Target: acyl dehydratase from Actinomycetes, possibly a single domain of it: MSGRLAALAEGDHIVTQTFALNRESLVRYAGASGDLNPIHYRDDVAKSVGLEGVLAHGMLTMGLAIGPLAEWLEGAGHITSYQVRFTKPVYVPSRGSVEVTVAASVSKRDVPEAGQVTVALSVTIGDGVTVLGKAFAVVSPA

Starting minibinder: MSEQERRLDKLFKRLSYLLSEFELSIEAVRIDFVPETTVTVTIKNEDEVPRDKRIIEEKDKDIKVEIDGDKLILREKQ

Modelled complex:
């Protein structure tokens, strides 16, 4: 087993990374994913259902959130499960971008099984507004 | 691309289609890779799920979609 995973202790910081999302990001994701729900590219439609405007796909945010951990692992381990709850919309302005900050840290060692590490993901926008709740990944040794 | 990554990509593409086609709002997602790659999605408003489950569950020969209340469970067929 790789030493960097084995060296982790509860509470340890793993990685922090910030991503910028703009309207082009959402257009690209809609095309790649096939999720063409107009709330992701038409402000009028988003507002008609009670939203403030165009927002990022939840699955896009979920994918961004796991990226830094996956890169940090570099084959030292692999993710065996990953979960999130979508707690707040990530609104994307018509001009400029919104920044999404992801921080990964160790929640528990040997949970749920011996040798595994449960990683907590803090996923925020603006001045620390959480957009993904109960965001956890379980990492198993390689 | 690993076999797990290919399976997950297939499941996500099917999920993305369903979210768009039926305009579903999602509350939560869980991905399990063991024993087999499974995506479990919690739908925010169960009333958005079609009453005739067959229009979702029987429409793809490669992906099994199981509807259980407010959850969609996606996995590759045998």
């Amino acid at each position: 087993m790789s030493g960097r995973l084995a060296a982790l202790a509860e509470g340890d910081h793993i990685v922090t990374q910030t991503f910028a999302l703009n309207r082009e990001s959402l257009v690209r994701y809609a095309g790649a994913s096939g999720d063409l729900n107009p709330i992701h590219y038409r402000d009028d439609v988003a507002k008609s259902v009670g939203l403030e405007g165009v927002l990022a796909h939840g699955m896009l945010t979920m994918g961004l959130a796991i990226g830094p951990l996956a890169e940090w692992l570099e084959g030292a381990g692999h993710i065996t499960s990953y979960q999130v709850r979508f707690t707040k919309p990530v609104y994307v302005p018509s001009r400029g971008s919104v920044e999404v900050t992801v921080a990964a840290s160790v929640s528990k060692r040997d949970v749920p099984e011996a040798g595994q590490v449960t990683v907590a993901l803090s996923v925020t926008i603006g001045d620390g507004v959480t957009v993904l709740g109960k965001a956890f990944a379980v990492v198993s040794p390689a | 691309m690993s076999e797990q990554e290919r399976r997950l990509d297939k499941l996500f593409k099917r999920l993305s289609y369903l979210l768009s086609e039926f305009e579903l709002s999602i509350e939560a997602v869980r991905i399990d890779f063991v024993p087999e790659t499974t995506v479990t999605v919690t739908i925010k408003n169960e009333d958005e799920v079609p009453r005739d489950k067959r229009i979702i569950e029987e429409k793809d020969k490669d992906i099994k979609v199981e509807i259980d209340g407010d959850k969609l469970i996606l996995r590759e067929k045998q």

All structures and outcomes here came from computational prediction, and none was measured at the bench.

## Variant 1: V29W

Binder V29, in the first strand, rested against target M59, M62 and F86 and made a backbone hydrogen bond with V84. With tryptophan there, the design was predicted to bind far more weakly. W29 kept those contacts, but binder L15 and I26 lost target M59, suggesting that the large ring crowded its neighbors.

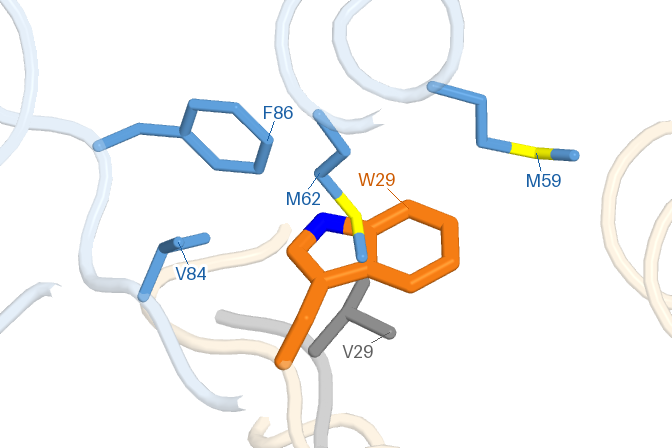
V29W beside target M59, M62, V84 and F86, with the old side chain gray, the new one orange and target residues blue. Here and below, any dashes link polar atoms that lie close in one sampled model; the description keeps to bonds found in a majority of the models.

## Variant 2: S16D, A28M, R30H

Helix residue S16 lay against target S33 and D35; on the strand, A28 touched target R85 and R30 hydrogen-bonded to Q83. Predicted binding weakened. M28 broadened its contacts and H30 kept the bond, but D16 put a negative charge beside target D35. Repulsion was a plausible, though not isolated, cause.

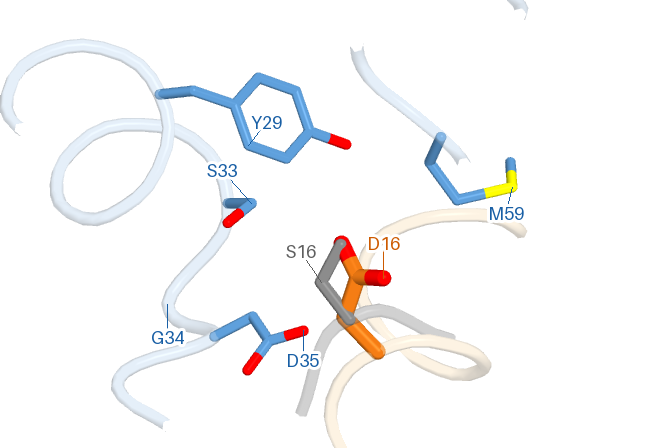
S16D near target S33, G34 and D35.

## Variant 3: E23Q, E27R, A28P

Loop residue E23 grazed target N37. E27 formed a salt bridge with target R85 and a backbone bond with F86, while A28 touched R85. This variant was predicted to bind much more weakly. R27 lost both interactions, and binder I26 left target M59 and F86. Charge reversal and proline, which lacks a backbone NH, could each have disrupted the strand.

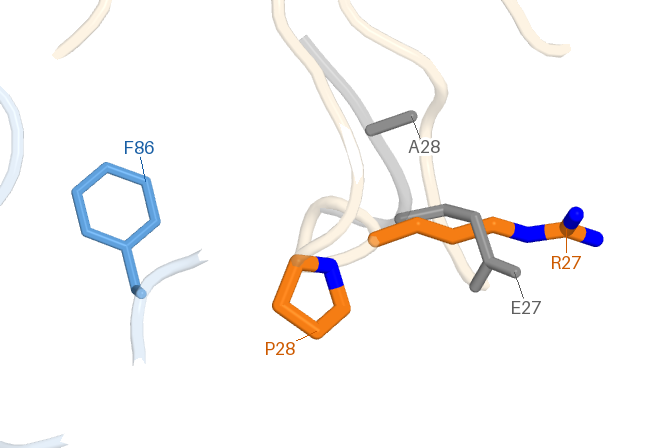
E27R and A28P near target F86, with the old binder overlaid on the new pose.

## Variant 4: F12V

F12, in the first helix, contacted target M59. The valine variant was predicted to bind more tightly and became the current lead. V12 also touched M59, so the contacts left the gain unexplained.

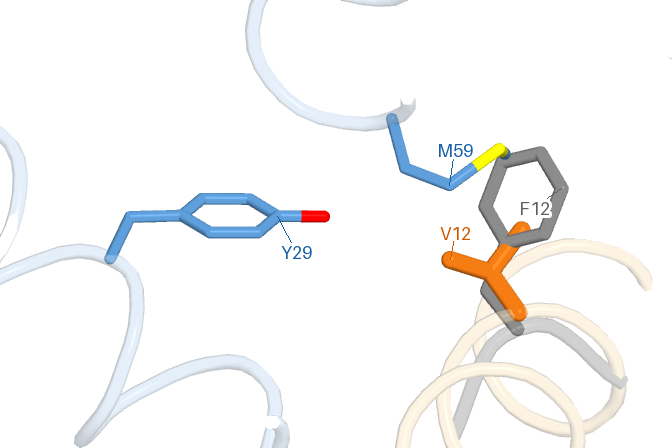
F12V with target Y29 and M59.

## Variant 5: S20F, V29K, V34I

S20 hydrogen-bonded to the backbone of target L36 and N37, V29 sat against target M59, M62 and F86, and V34 brushed target T80. Predicted binding fell sharply, and no reliable pose emerged. A ring replacing a small polar residue, or a charge entering a hydrophobic patch, might have been responsible.

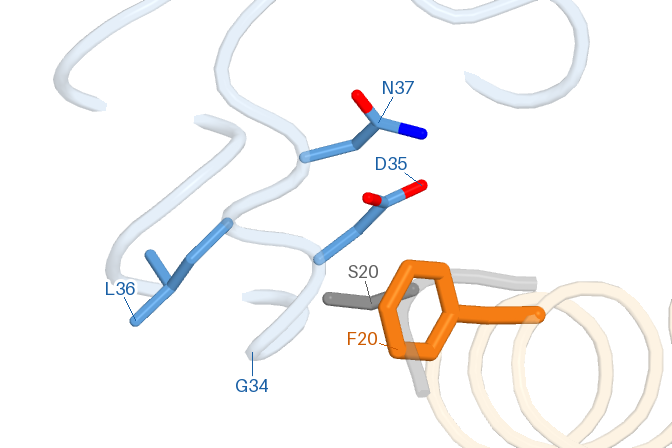
S20F with target G34, D35, L36 and N37.

## Variant 6: I26R

I26, just before the first strand, leaned on target F86. Arginine gave a design predicted to bind far more weakly, with no trustworthy placement on the target. This site probably needed a compact hydrophobic side chain more than a long, charged one.

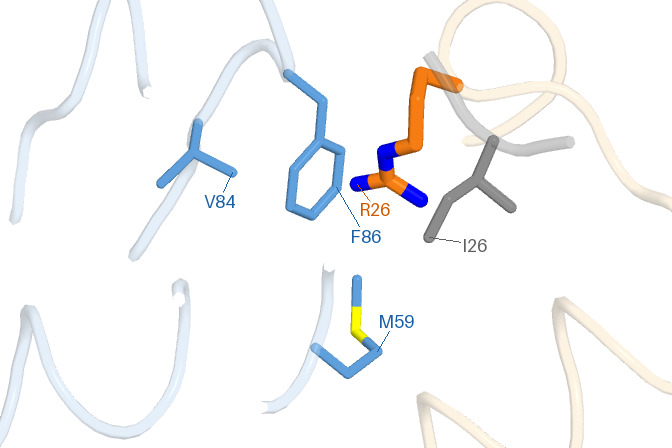
I26R with target M59, V84 and F86.

## Variant 7: E27M

In the current lead, E27 held target F86 through a backbone hydrogen bond. Methionine left predicted binding essentially unchanged and was not adopted. The bond survived, suggesting that the main chain mattered more here than the acid.

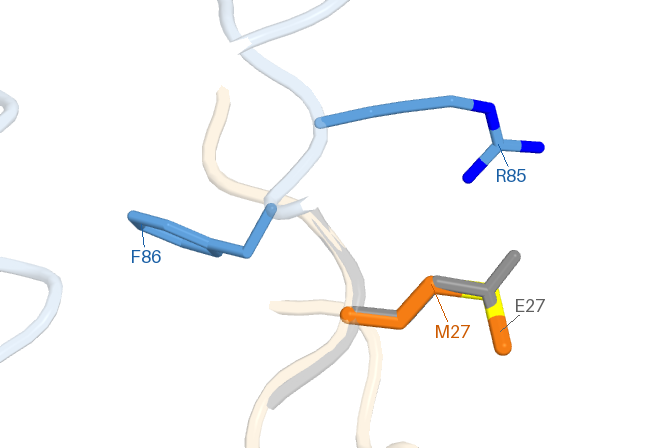
E27M beside target R85 and F86.

## Variant 8: S16R, L19W, I31F

S16 touched target S33 and D35, and L19 skimmed D35, N37 and M59. I31 contacted target M62 and paired with the Y82 backbone. Together, the substitutions were predicted to weaken binding greatly. R16 bonded to the S33 backbone, W19 reached G58, M59 and F86, and F31 kept the old contacts. However, binder V12 and S20 lost contacts, as though the added bulk had shifted the helix.

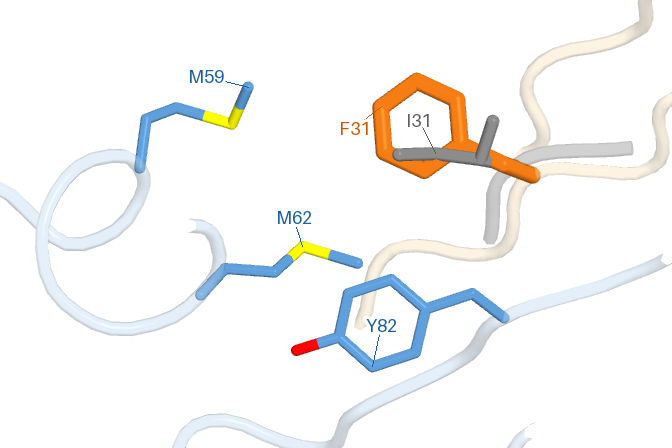
I31F with target M59, M62 and Y82.

## Variant 9: E23D, I31T, D32E

E23 lightly touched target N37, I31 lay on target M62, and D32 grazed target T80 and S81. The model predicted weaker binding. D23 gained a hydrogen bond to N37 and T31 another to the Y82 backbone, but T31 no longer reached M62. The polar gains may not have repaid that hydrophobic loss.

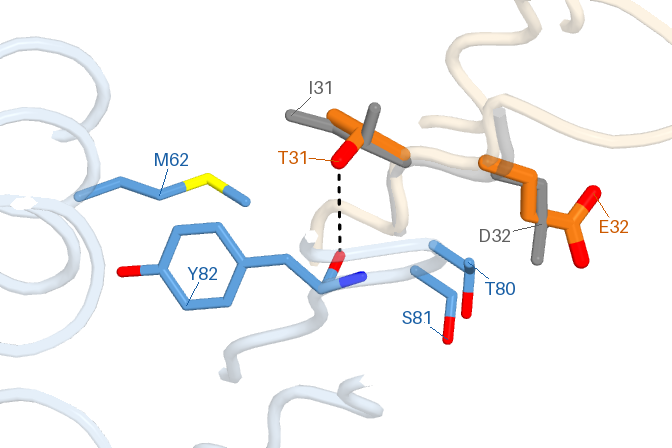
I31T and D32E with target M62, T80, S81 and Y82.

## Variant 10: V29A

V29 contacted target M59, M62 and F86. Alanine was predicted to bind about as tightly, so the current lead stayed. A29 lost M59 but retained M62, F86 and the backbone bond to V84. Apparently this site tolerated shrinking better than a large increase in size.

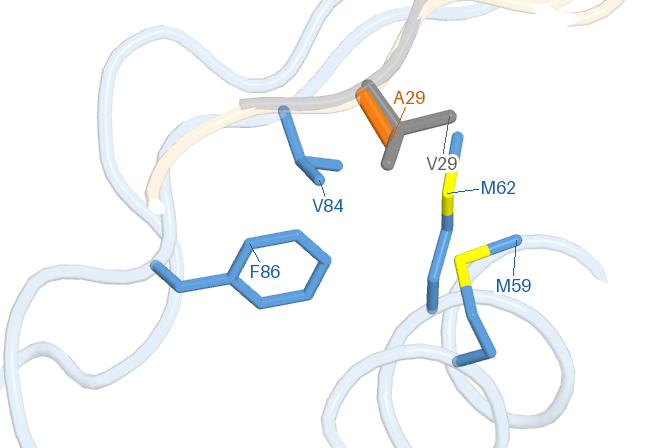
V29A with target M59, M62, V84 and F86.

## Variant 11: E5G, V12F, F33V

E5 had no stable target contact and V12 touched target M59. F33 rested on target I79 and T80, with a backbone bond to T80. The combination was predicted to bind more tightly and became the current lead.

The restored F12 now reached target M59, M62, G63, I66 and Y82, while V33 kept T80. G5 lay close to target A70 and E71, binder S2 bonded to E71, and binder Q4 met target H78, although S20 lost its backbone partners. Smaller residues at 5 and 33 may have let the helix settle differently, which would explain why phenylalanine now fitted, but no substitution could be credited alone.

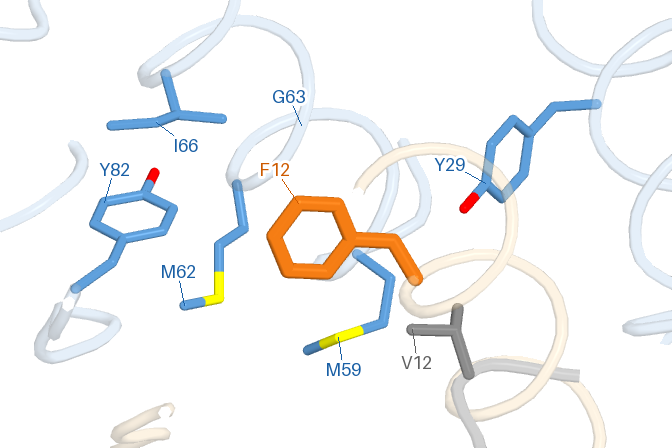
V12F with target M59, M62, G63, I66 and Y82.

## Variant 12: G5I, Y17I, A28E

G5 skimmed target A70 and E71, Y17 lay on target G34, and A28 touched target R85. Much weaker binding was predicted. E28 gained a salt bridge to R85, but I17 only grazed the target, and binder S2 and Q4 lost target E71 and H78. Isoleucine at 5 may have obstructed the helix's close approach.

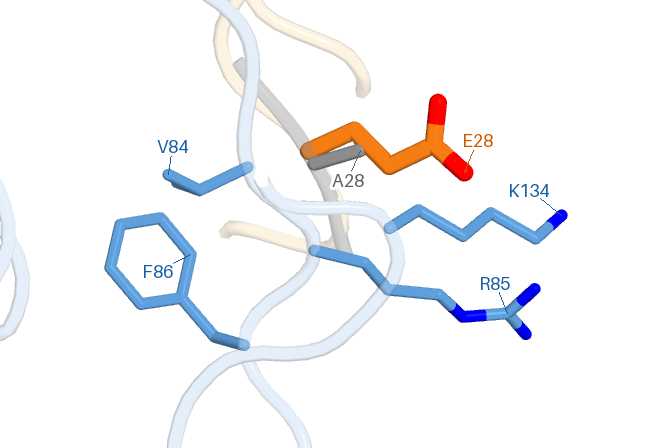
A28E with target V84, R85, F86 and K134.

## Variant 13: S16R, S20N, I26V

S16 hydrogen-bonded to target D35, S20 also touched D35, and I26 contacted target F86. This design was predicted to bind more weakly. V26 kept F86, but R16 bonded to the target S33 backbone instead, N20 lost contact, and binder S2 came off target E71. Larger residues perhaps fitted poorly against the target's D35 loop.

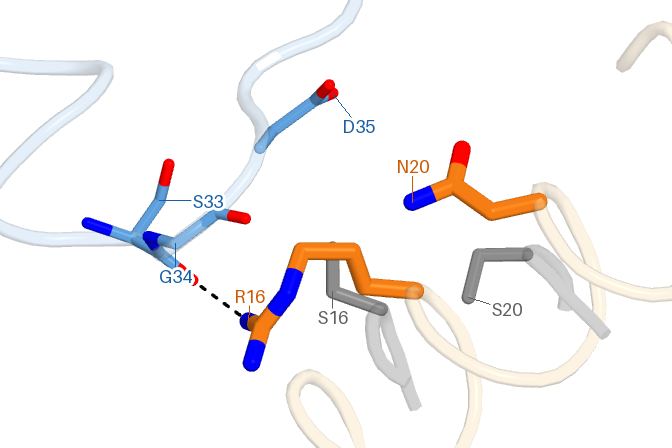
S16R and S20N near target S33, G34 and D35, with the old binder overlaid on the new pose.

## Variant 14: Q4E

Q4 lay against target H78 and I79 and hydrogen-bonded to the I79 backbone. Glutamate weakened predicted binding. E4 made no lasting contact, while binder S2 lost target E71 and L8 lost I66. Unlike glutamine's amide, a carboxylate cannot donate a hydrogen bond, which may have released this end of the helix.

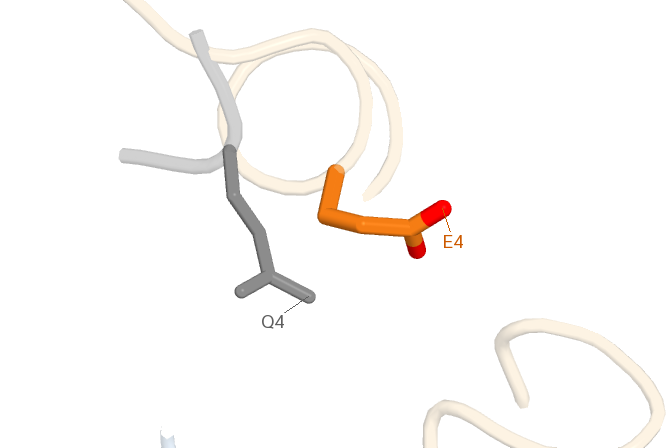
Q4E, with the old binder overlaid on the new pose and no target residue near enough to draw.

## Variant 15: A28S, V29I, T37I

A28 touched target R85, V29 contacted target M62 and F86, and T37 had no regular partner. Predicted binding stayed about level, and the current lead was retained. S28 kept R85, I29 added M59, and I37 stayed off the target. The strand seemed to accommodate these modest changes.

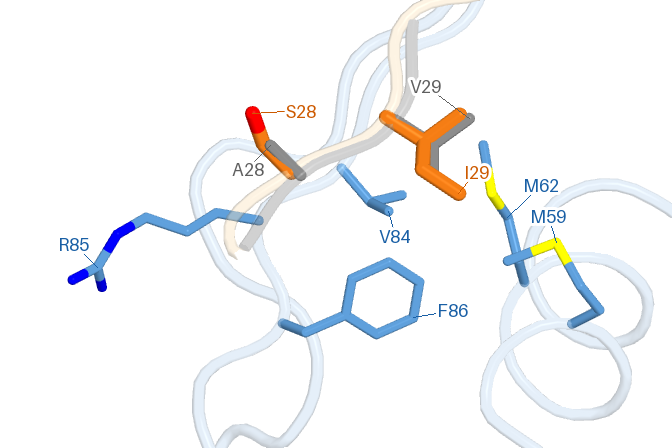
V29I and A28S with target M59, M62, V84, R85 and F86.

## Variant 16: Q4D

The current lead's Q4 engaged target H78 and I79. With aspartate, the design was predicted to bind more weakly. D4 detached, and binder S2 and L8 lost their partners, as with glutamate. Acids of either length thus seemed poor replacements for the neutral amide.

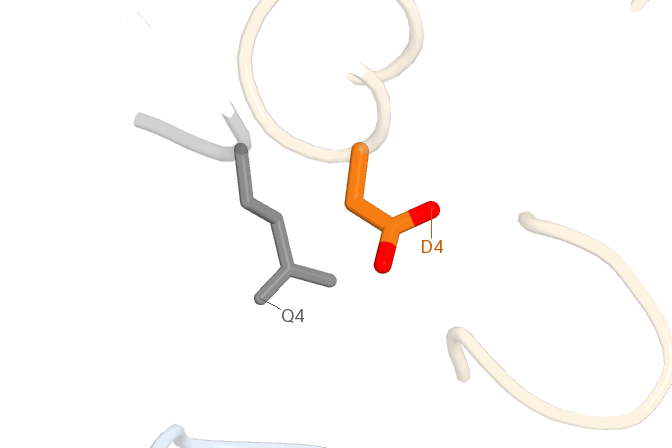
Q4D, with the old binder overlaid on the new pose and no target residue within drawing range.

## Variant 17: L8H, F12K, S16R

L8 touched target I66, F12 filled the patch around target M62 and Y82, and S16 bonded to target D35. The variant was predicted to bind far more weakly. H8 and K12 had no persistent contacts, and R16 kept only target M59. Polar and charged groups probably suited this hydrophobic surface poorly.

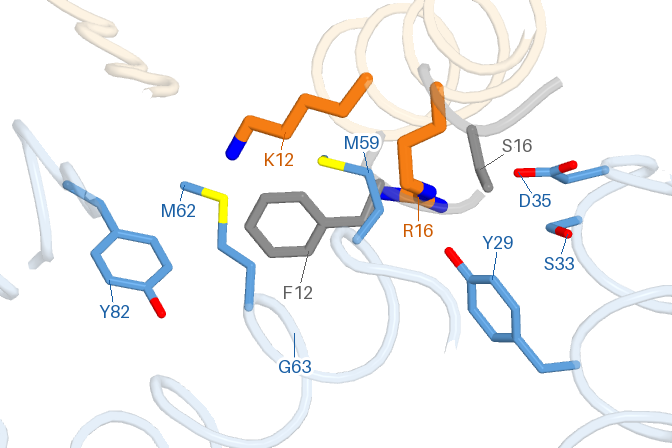
S16R and F12K with target D35, M59, M62 and Y82.

## Variant 18: S16L, Y17H, A28G

S16 bonded to target D35, Y17 covered target G34, and A28 touched target R85. Binding was predicted to be weaker. L16 touched D35 but could not hydrogen-bond through its side chain, H17 lost contact, and G28 only brushed the target strand. Any of these losses could have contributed.

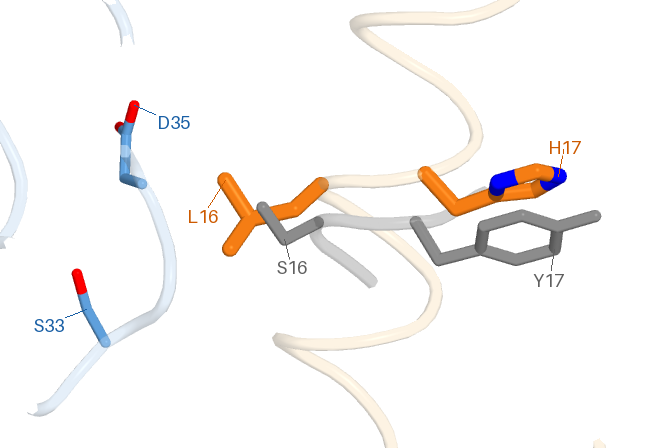
S16L and Y17H near target S33 and D35, with the old binder overlaid on the new pose.

## Variant 19: S20A

S20 sat against target D35. Alanine was predicted to bind much more weakly. A20 only skimmed target D35, L36 and N37, and the distant binder residues S2 and Q4 lost target E71 and H78. The hydroxyl may have helped position the helix, though it made no hydrogen bond to the target in the current lead, so the size of the drop remained unexplained.

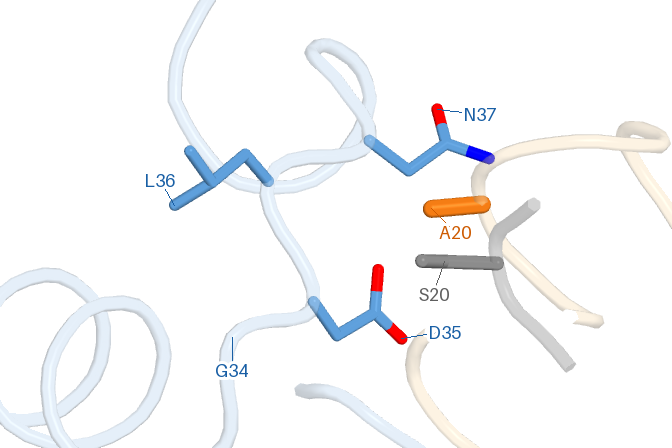
S20A with target G34, D35, L36 and N37.

## The final design

Variant 11 was the best overall and was predicted to bind more tightly than the start. With F12 restored, it differed only by E5G and F33V.

Final sequence: MSEQGRRLDKLFKRLSYLLSEFELSIEAVRIDVVPETTVTVTIKNEDEVPRDKRIIEEKDKDIKVEIDGDKLILREKQ

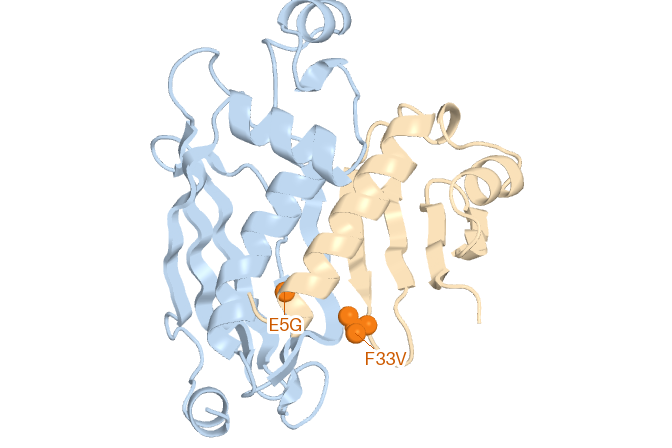
The final complex, with the target pale blue, the binder pale orange and side chains that differ from the start as orange spheres.

## What the target wants

The predictions favored a binder strand whose positions 27, 29, 31 and 33 paired with the backbone of target F86, V84, Y82 and T80. Along it, they favored a hydrophobic residue at 26 against F86 and a small or medium aliphatic one at 29. The acid at 27 was replaceable by methionine.

On the binder helix, they favored hydrophobic residues at 8, 12 and 15 facing the target's M59–I66 surface. Valine did better at 12 in the starting context, whereas phenylalanine reached further alongside G5 and V33. Serines at 16 and 20 suited the target's D35 loop, and glutamine at 4 suited H78 and I79.

The clearest things to avoid were acids at 4, alanine at 20, arginine at 26 and tryptophan at 29. Combined substitutions also argued, less directly, against acid or bulk at 16, lysine at 12 and proline in the strand. An extra salt bridge or hydrogen bond did not ensure tighter predicted binding when other contacts were lost.